The target is a bacterial YprB ribonuclease H-like domain-containing protein.

Target sequence: MKHHIVDYLNAVFLDIETTGINPAYSELTLIALYQEDEGKKARLYVNNLHDAVETLRLLEAQAQEYGYDSITICPLEQFTEHAEFLSRVATYNGEQFDLPFIAHHLPQVRPVFRRWQHLDIYTHVAMPLRDLGLLRTPNLKLKTLISHLRVPRHPSVMKMRGEDAVRLWNHWKHLYNSEALTTLGIYALEDVRCTRLLLQRLIDVQRGSAWDNVP

Starting minibinder: MDLTKETKREILRAYLEFKLFGDDSEDSLRKLIRFIEEMAEAQDNPEDKELLERFAERIRSYYKV

The two are predicted to dock like this:
Amino acid sequence: MKHHIVDYLNAVFLDIETTGINPAYSELTLIALYQEDEGKKARLYVNNLHDAVETLRLLEAQAQEYGYDSITICPLEQFTEHAEFLSRVATYNGEQFDLPFIAHHLPQVRPVFRRWQHLDIYTHVAMPLRDLGLLRTPNLKLKTLISHLRVPRHPSVMKMRGEDAVRLWNHWKHLYNSEALTTLGIYALEDVRCTRLLLQRLIDVQRGSAWDNVP
Amino acid sequence: MDLTKETKREILRAYLEFKLFGDDSEDSLRKLIRFIEEMAEAQDNPEDKELLERFAERIRSYYKV
Repeated sequence: MKHHIVDYLNAVFLDIETTGINPAYSELTLIALYQEDEGKKARLYVNNLHDAVETLRLLEAQAQEYGYDSITICPLEQFTEHAEFLSRVATYNGEQFDLPFIAHHLPQVRPVFRRWQHLDIYTHVAMPLRDLGLLRTPNLKLKTLISHLRVPRHPSVMKMRGEDAVRLWNHWKHLYNSEALTTLGIYALEDVRCTRLLLQRLIDVQRGSAWDNVP
Repeated sequence: MDLTKETKREILRAYLEFKLFGDDSEDSLRKLIRFIEEMAEAQDNPEDKELLERFAERIRSYYKV
């Protein structure tokens, strides 16, 4: 079976939200999955999800505005079992950050990760493009590439910062604020969808089709 | 030999095919690296030669070959 990088546009894109970068001192707050395969399907796995009813209602009410065909929400504890059914997964720097972070908090996932066909967009696409001089950016941070390649973002999430995400998490964790969890969830889903859009633009750079002339 | 953008794209495509097709054999990876190094030796422009040599070394370092 032959694989092409364009086949990863139908992969499950994965991103995480955390309260910090060191998994020994930080919480894994959620895992966001996004896939475009006969629909724009989103799924959240949320830590401390003791009641999902109001949050799911709020997410469903917003799905049309953001253009998702479905959004589902699950307890974080269900991730390992569900991850067994994933095959092609794409991340941005997940080899060094997301996957080890998840595995620290959910160690039973490690055999599952070893079976995945995983594309790390940072390591295997962005870095080689820059090394070969085909991509000229000041750095390879995700937000820098999103700006440089003009990846669209929903206006309501463009203003959010990392401190805002931790604040929203604390409002859910300590105050059971479903609106805060919904806002955090939408932010996370929009970020992971942006990594798919970024892969699309990086494929165009690799092929020489559209982005050669972008300053 | 001139190092064109099209040649750079061909090199990257070969690397991605190695990564995506699951041919993890050390022999296949060493063949890819040698191909890149031979292209570097063919470069008249020292900047292009150095670029290809550094790319080959990055692959060696990442895969520890």

All structures and binding effects here are model predictions, so experiments might show something different.

## Mutant 1

Introducing histidine in place of Lys5 and leucine in place of Tyr62 into the binder decreased its predicted affinity. His5 still rested against target Leu134. Leu62 stayed against target Thr123 but had no hydroxyl for the tyrosine's hydrogen bond to target Glu95, which may explain the drop.

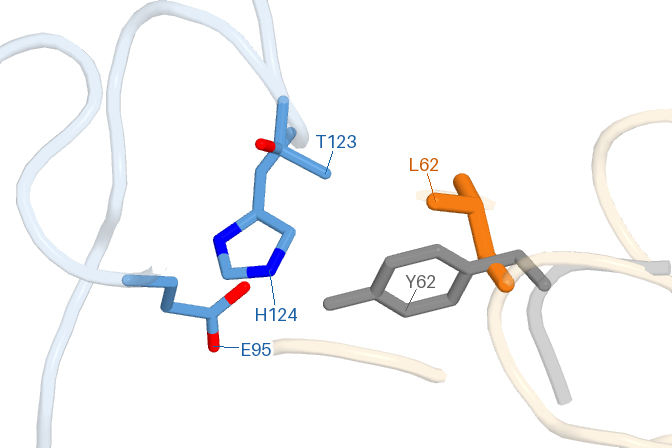
Leucine in place of Tyr62 near target Glu95 and Thr123, with the old side chain gray, the new one orange and the target blue. In every panel, a dashed line is a polar contact in that particular model; only those that persist from model to model count as bonds in the text.

## Mutant 2

The variant with histidine in place of Arg9 and asparagine in place of Tyr62 was predicted to bind far less strongly than the starting design, and could not be placed reliably. Arg9, in the binder's first helix, had hydrogen-bonded to the backbone of target Val205 and Gln206 and formed a salt bridge with target Asp212. Histidine, shorter and mostly neutral, probably could not do the same.

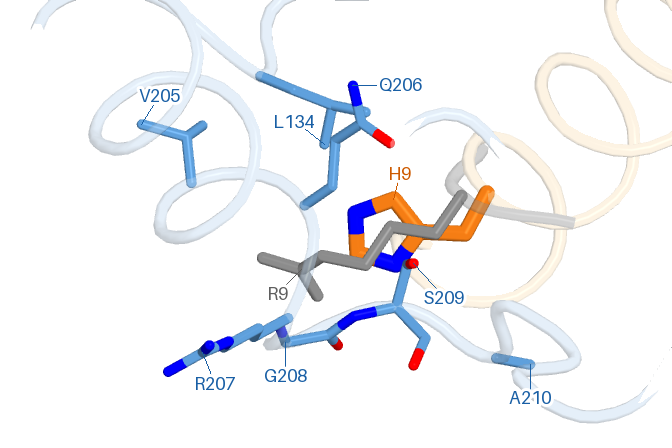
Histidine in place of Arg9 near target Leu134, Val205 and Gln206.

## Mutant 3

With glutamate in place of Lys5, alanine in place of Leu12 and Lys19, and lysine in place of Arg58, predicted affinity improved. Glu5 formed a salt bridge with target Arg136, and Lys58 preserved the one with target Asp131. The alanines only grazed the target, where Leu12 had lain against its Pro128, Leu129 and Gln206, and Lys19 against its His124.

The binder shifted, perhaps allowed by those smaller side chains. Its Ile11 reached target Leu132 and its Tyr15 bonded to the backbone of target His124, although Tyr62 let go of target Glu95. No single mutation could be credited, and all four went forward as the current lead.

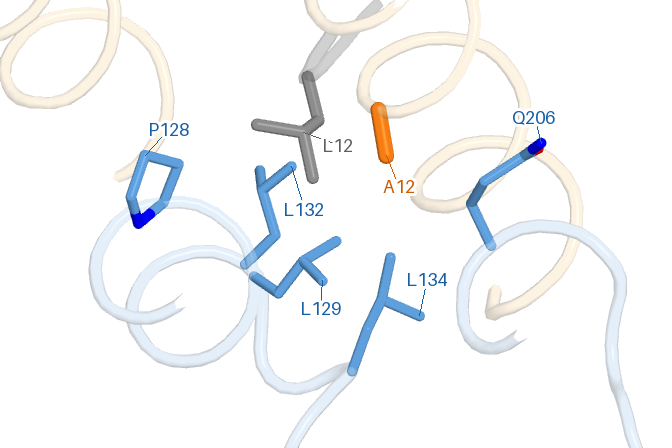
Alanine in place of Leu12 near target Pro128, Leu129 and Leu132.

## Mutant 4

Carrying histidine in place of Leu16, valine in place of Phe21, tyrosine in place of Phe55 and asparagine in place of Lys58, the binder was severely impaired in predicted binding. Its position became uncertain. Neutral asparagine could not keep the salt bridge to target Asp131, and valine offered less surface than the ring that had touched target Ile5 and Ile203.

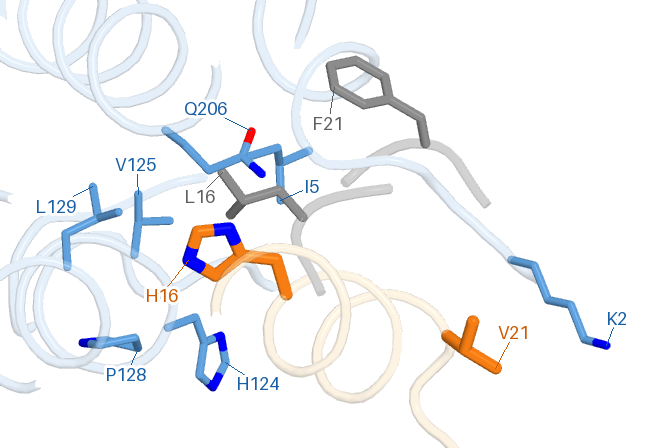
Histidine in place of Leu16 and valine in place of Phe21 near target Ile5 and Gln206.

## Mutant 5

For asparagine in place of Arg13 and glycine in place of Tyr15, the model expected binding to fall sharply and found no trustworthy arrangement. Arg13 had touched target Gln206, while Tyr15 had covered target His124 and Pro128. Glycine removed that ring and may also have loosened the first helix.

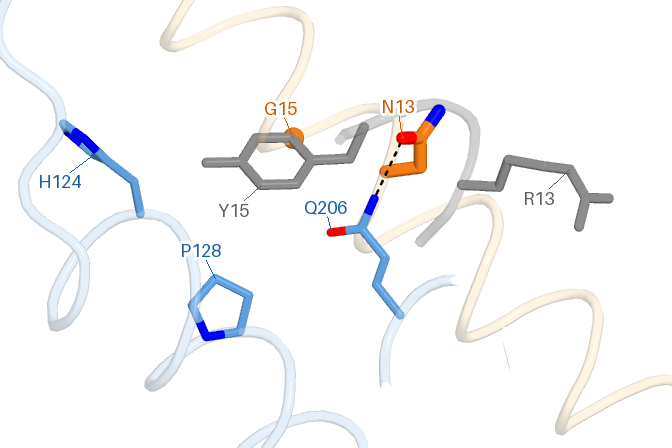
Asparagine in place of Arg13 and glycine in place of Tyr15 near target His124, Pro128 and Gln206.

## Mutant 6

Introducing glutamine in place of Arg9, phenylalanine in place of Tyr15 and Leu20, and isoleucine in place of Leu51 greatly decreased predicted affinity. The binder moved, leaving Gln9 and Ile51 without lasting contacts and breaking the salt bridge to target Arg136. Phe15 lost the hydrogen bond to target His124. Both new rings found hydrophobic partners, apparently without compensating.

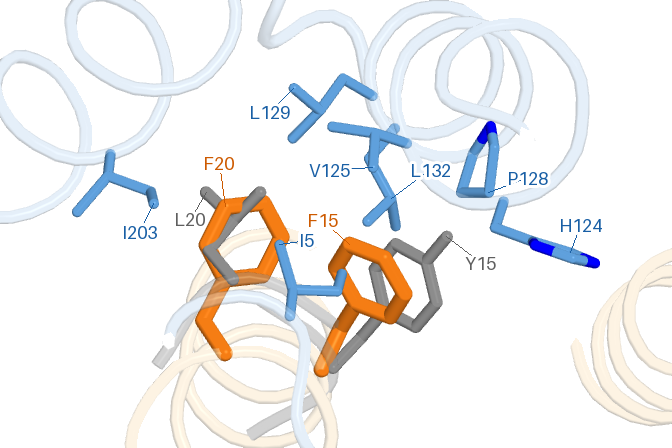
Phenylalanine in place of Tyr15 and Leu20 near target Ile5, Pro128 and Ile203, with the old binder laid onto the new pose.

## Mutant 7

The variant with phenylalanine in place of Tyr15, histidine in place of Leu16, methionine in place of Asp23 and leucine in place of Phe55 was predicted to bind far less strongly than the current lead. No dependable complex emerged. Asp23, in a loop, had made no stable contact, so likelier causes were the lost hydroxyl at 15, the polar ring at 16 or reduced coverage of target Pro128 and Leu132 at 55.

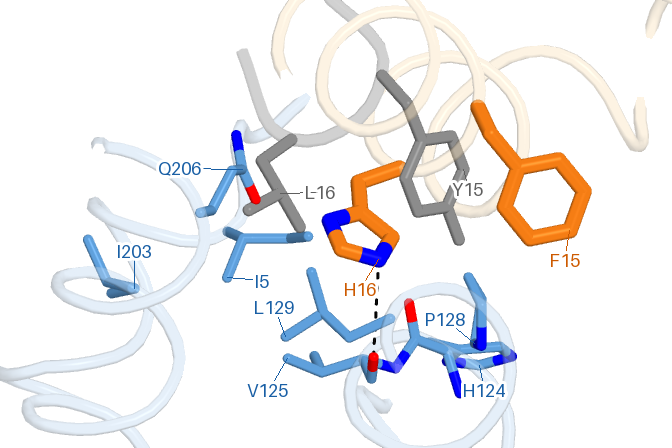
Phenylalanine in place of Tyr15 and histidine in place of Leu16 near target His124, Pro128 and Gln206.

## Mutant 8

After glycine in place of Ala19 and lysine in place of Leu52, predicted affinity was greatly reduced and the binding mode unclear. Both original residues had only brushed the target, so contacts did not explain this. Glycine in a helix, or a charge replacing leucine, may have unsettled the binder's fold.

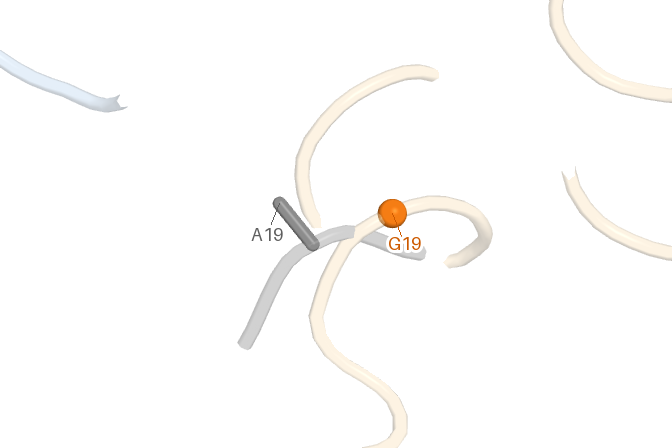
Glycine in place of Ala19, laid onto the earlier pose, with no target residue close enough to draw.

## Mutant 9

Carrying leucine in place of Arg9, lysine in place of Ala12, tyrosine in place of Phe21 and glutamine in place of Tyr63, the binder was heavily impaired in predicted binding, with no reliable placement. It had given up the arginine lying against target Leu134 and Gln206. Lys12 also brought a charge beside target Leu129 and Leu132, plausibly a poor match.

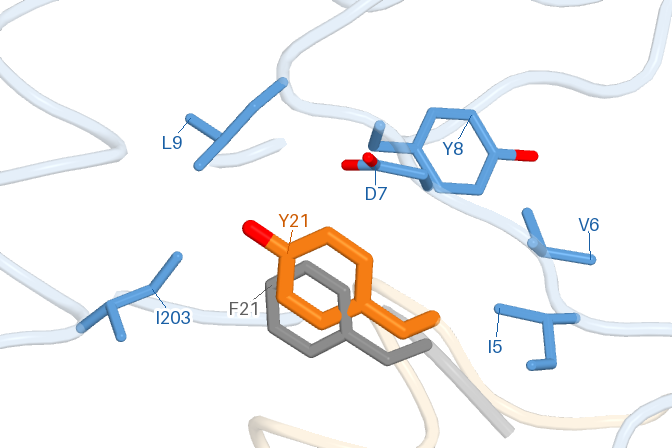
Tyrosine in place of Phe21, laid onto the earlier pose, near target Ile5, Asp7 and Ile203.

## Mutant 10

For tryptophan in place of Glu5, methionine in place of Gly22, asparagine in place of Leu51 and threonine in place of Tyr62, binding was expected to fall steeply. The modelled complex was doubtful. Tryptophan could not form the salt bridge to target Arg136, and threonine was probably too small to span target Thr123, His124 and Pro128 as Tyr62 had.

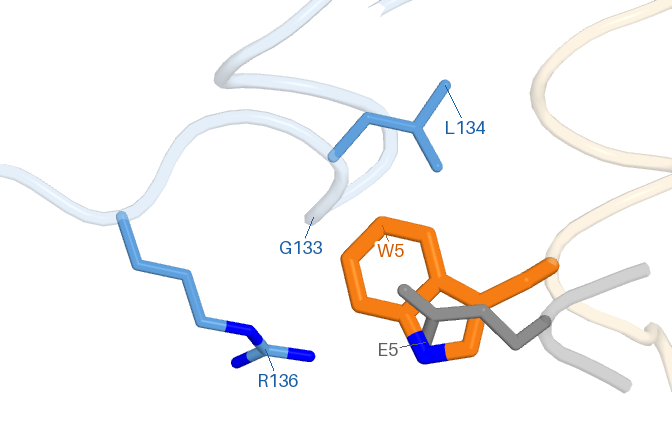
Tryptophan in place of Glu5 near target Leu134 and Arg136.

## Mutant 11

Introducing aspartate in place of Glu5, valine in place of Ile11, threonine in place of Ala12 and arginine in place of Leu52 markedly decreased predicted affinity and left the pose unresolved. The shorter side chains at 5 and 11 may have fallen short of target Arg136 and Leu132, respectively. Valine and threonine also suit helices poorly.

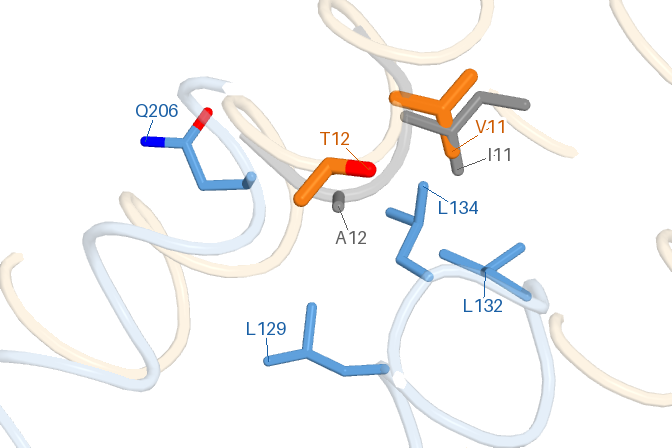
Valine in place of Ile11 and threonine in place of Ala12, laid onto the earlier pose, near target Leu129 and Leu132.

## Mutant 12

The variant with isoleucine in place of Leu20 and asparagine in place of Phe21 was predicted to bind more strongly than the current lead. Leu20 had touched target Leu119, Leu199 and Ile203, whereas Ile20 settled against target His3, His4, Ile5 and Tyr8. Asn21 traded the ring's contacts around target Ile5 for target Lys2 and His3, hydrogen-bonding to the latter's backbone. A small amide plausibly suited this polar N-terminal stretch.

As the binder shifted, Arg13 gained a hydrogen bond to the backbone of target Gln206. Glu5 lost its salt bridge and Tyr15 its hydrogen bond, so neither link appeared essential. Both mutations were kept in the current lead.

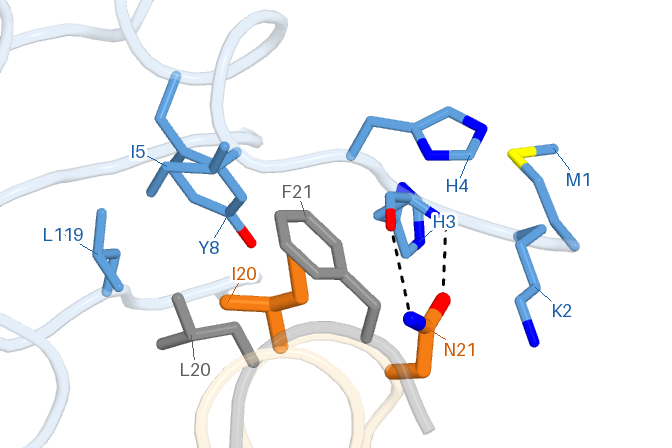
Isoleucine in place of Leu20 and asparagine in place of Phe21 near target Lys2, His3 and Ile5, with the old binder laid onto the new pose.

## Mutant 13

With leucine in place of Tyr15, asparagine in place of Ala19, tyrosine in place of Ile20 and arginine in place of Tyr62, predicted affinity was reduced. Leu15 kept target Pro128 but lost target His124, and neither Asn19 nor Tyr20 held a consistent contact. Arg62 swapped the tyrosine's restored hydrogen bond to target Glu95 for a salt bridge to target Asp131, seemingly too little to offset the lost packing.

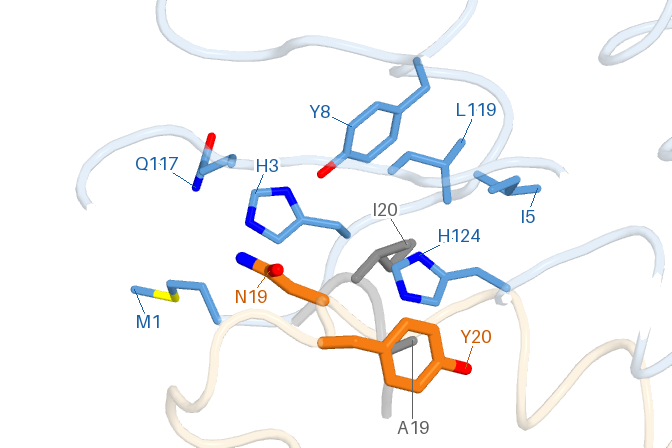
Asparagine in place of Ala19 and tyrosine in place of Ile20 near target His3, Tyr8 and His124.

## Mutant 14

Carrying serine in place of Ala19 and tyrosine in place of Lys58, the binder was badly impaired in predicted binding. Ser19 lost alanine's contact with target His124, and Tyr58 offered target Asp131 a hydrogen bond instead of a salt bridge, probably a weaker pairing. The binder also shifted, breaking the bond from Arg13 to target Gln206.

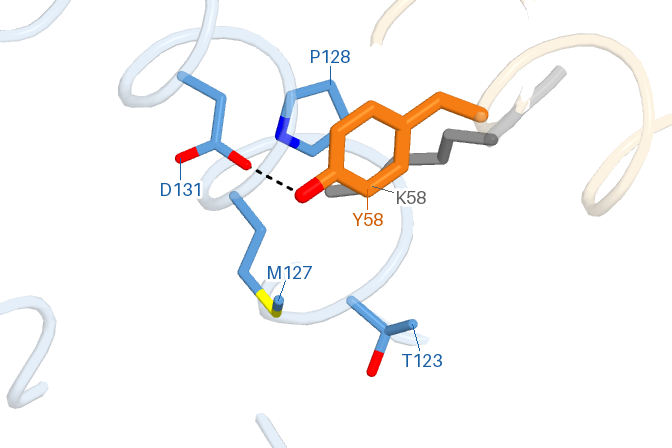
Tyrosine in place of Lys58 near target Met127 and Asp131, with the old binder laid onto the new pose.

## Mutant 15

For methionine in place of Lys8, alanine in place of Arg9, tyrosine in place of Arg13 and threonine in place of Tyr15, the model expected binding to plunge and could not settle on a pose. The three basic residues had hydrogen-bonded to the target backbone at Leu132, Val205 and Gln206, respectively. Removing them together probably left the first helix poorly anchored.

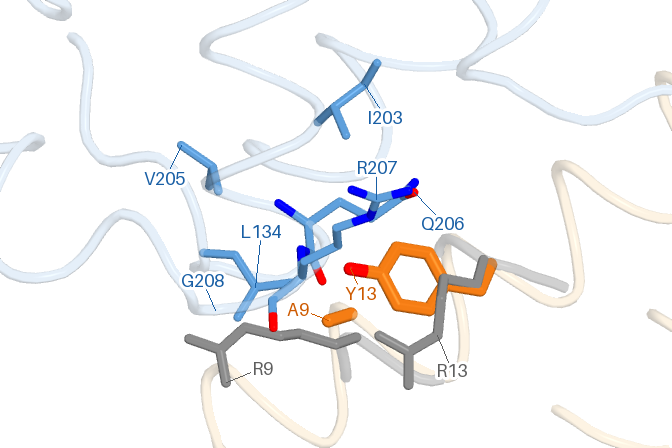
Alanine in place of Arg9 and tyrosine in place of Arg13, laid onto the earlier pose, near target Val205 and Gln206.

## Mutant 16

Introducing valine in place of Tyr15, arginine in place of Glu17, methionine in place of Leu51 and tyrosine in place of Phe55 strongly decreased predicted affinity, leaving no credible complex. Valine may have been too small to cover target His124 and Pro128. Leu51 and Phe55, in the third helix, had shared target Leu132, where an added hydroxyl may have fitted badly.

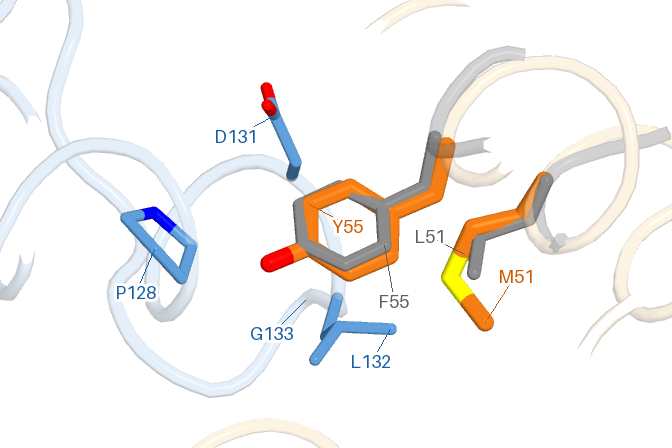
Methionine in place of Leu51 and tyrosine in place of Phe55 near target Pro128 and Leu132.

## Mutant 17

The variant with tyrosine in place of Arg9 and serine in place of Ala12 was predicted to bind far less strongly than the current lead. Ser12, like alanine, made only glancing contact. Tyr9 lost arginine's close packing and its hydrogen bond to target Val205, making it the likelier cause. Binder Tyr15 and Tyr63 also parted from target His124.

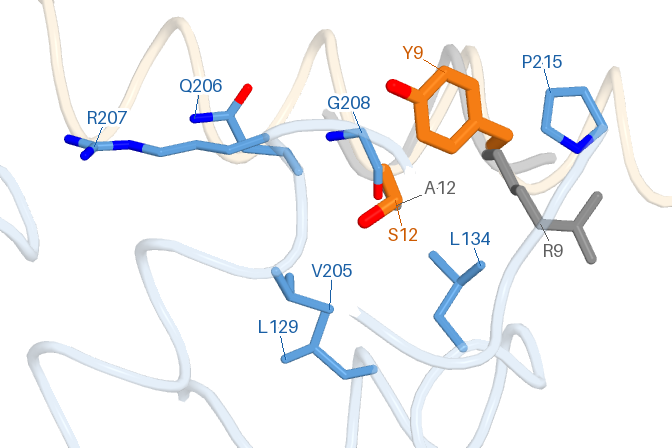
Tyrosine in place of Arg9 and serine in place of Ala12 near target Leu134 and Gln206, with the old binder laid onto the new pose.

## Mutant 18

After tyrosine in place of Lys58 and serine in place of Tyr63, predicted affinity was much reduced and the placement uncertain. The charge facing target Asp131 was gone, and serine was probably too short to keep the hydrogen bond from Tyr63 to target His124.

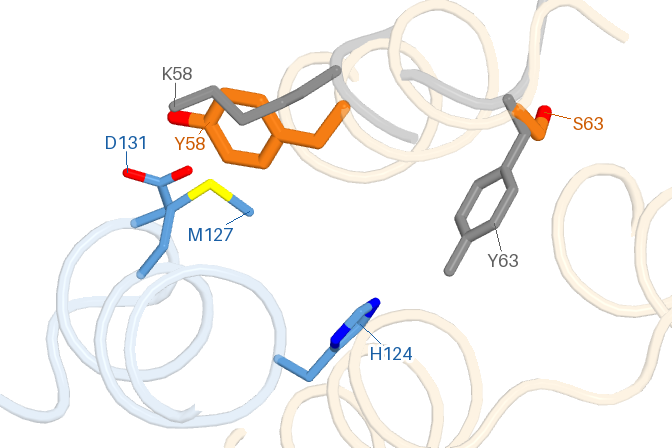
Tyrosine in place of Lys58 and serine in place of Tyr63, laid onto the earlier pose, near target His124 and Asp131.

## What the predictions favor

The best design was mutant 12, carrying Glu5, Ala12, Ala19, Ile20, Asn21 and Lys58. Its interface was confidently modelled, and its predicted binding was far better than the starting design's.

Final sequence: MDLTEETKREIARAYLEFAINGDDSEDSLRKLIRFIEEMAEAQDNPEDKELLERFAEKIRSYYKV

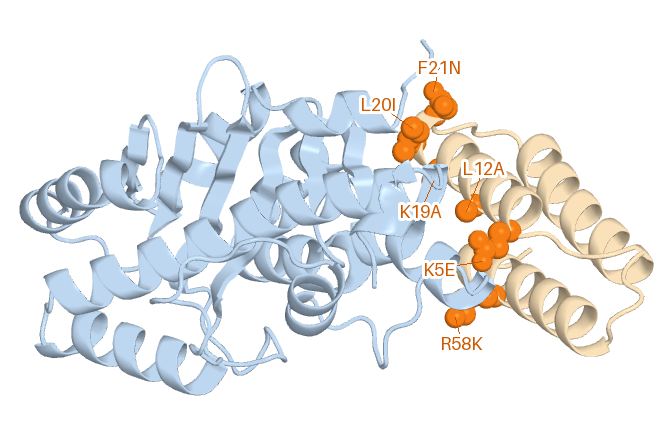
The final complex, with the target pale blue, the binder pale orange and side chains that differ from the start as orange spheres.

Since mutations always came in groups, individual preferences remain inferences. The predictions favored long, basic side chains at binder positions 8, 9 and 13, donating hydrogen bonds to the target backbone, and a positive charge at 58 facing target Asp131. They favored hydrophobic Ile11, Leu51 and Phe55 around target Leu132, Leu16 against target Ile5, and tyrosines at 15, 62 and 63 around target His124, Pro128 and Glu95. Alanine suited 12 and 19, while Ile20 and Asn21 suited the target's N-terminus.

Every mutant that replaced Arg9, Tyr15, Phe55 or Tyr62 fared worse. The predictions also argued against a neutral residue at 58, a charge at 52 and glycine in the first helix.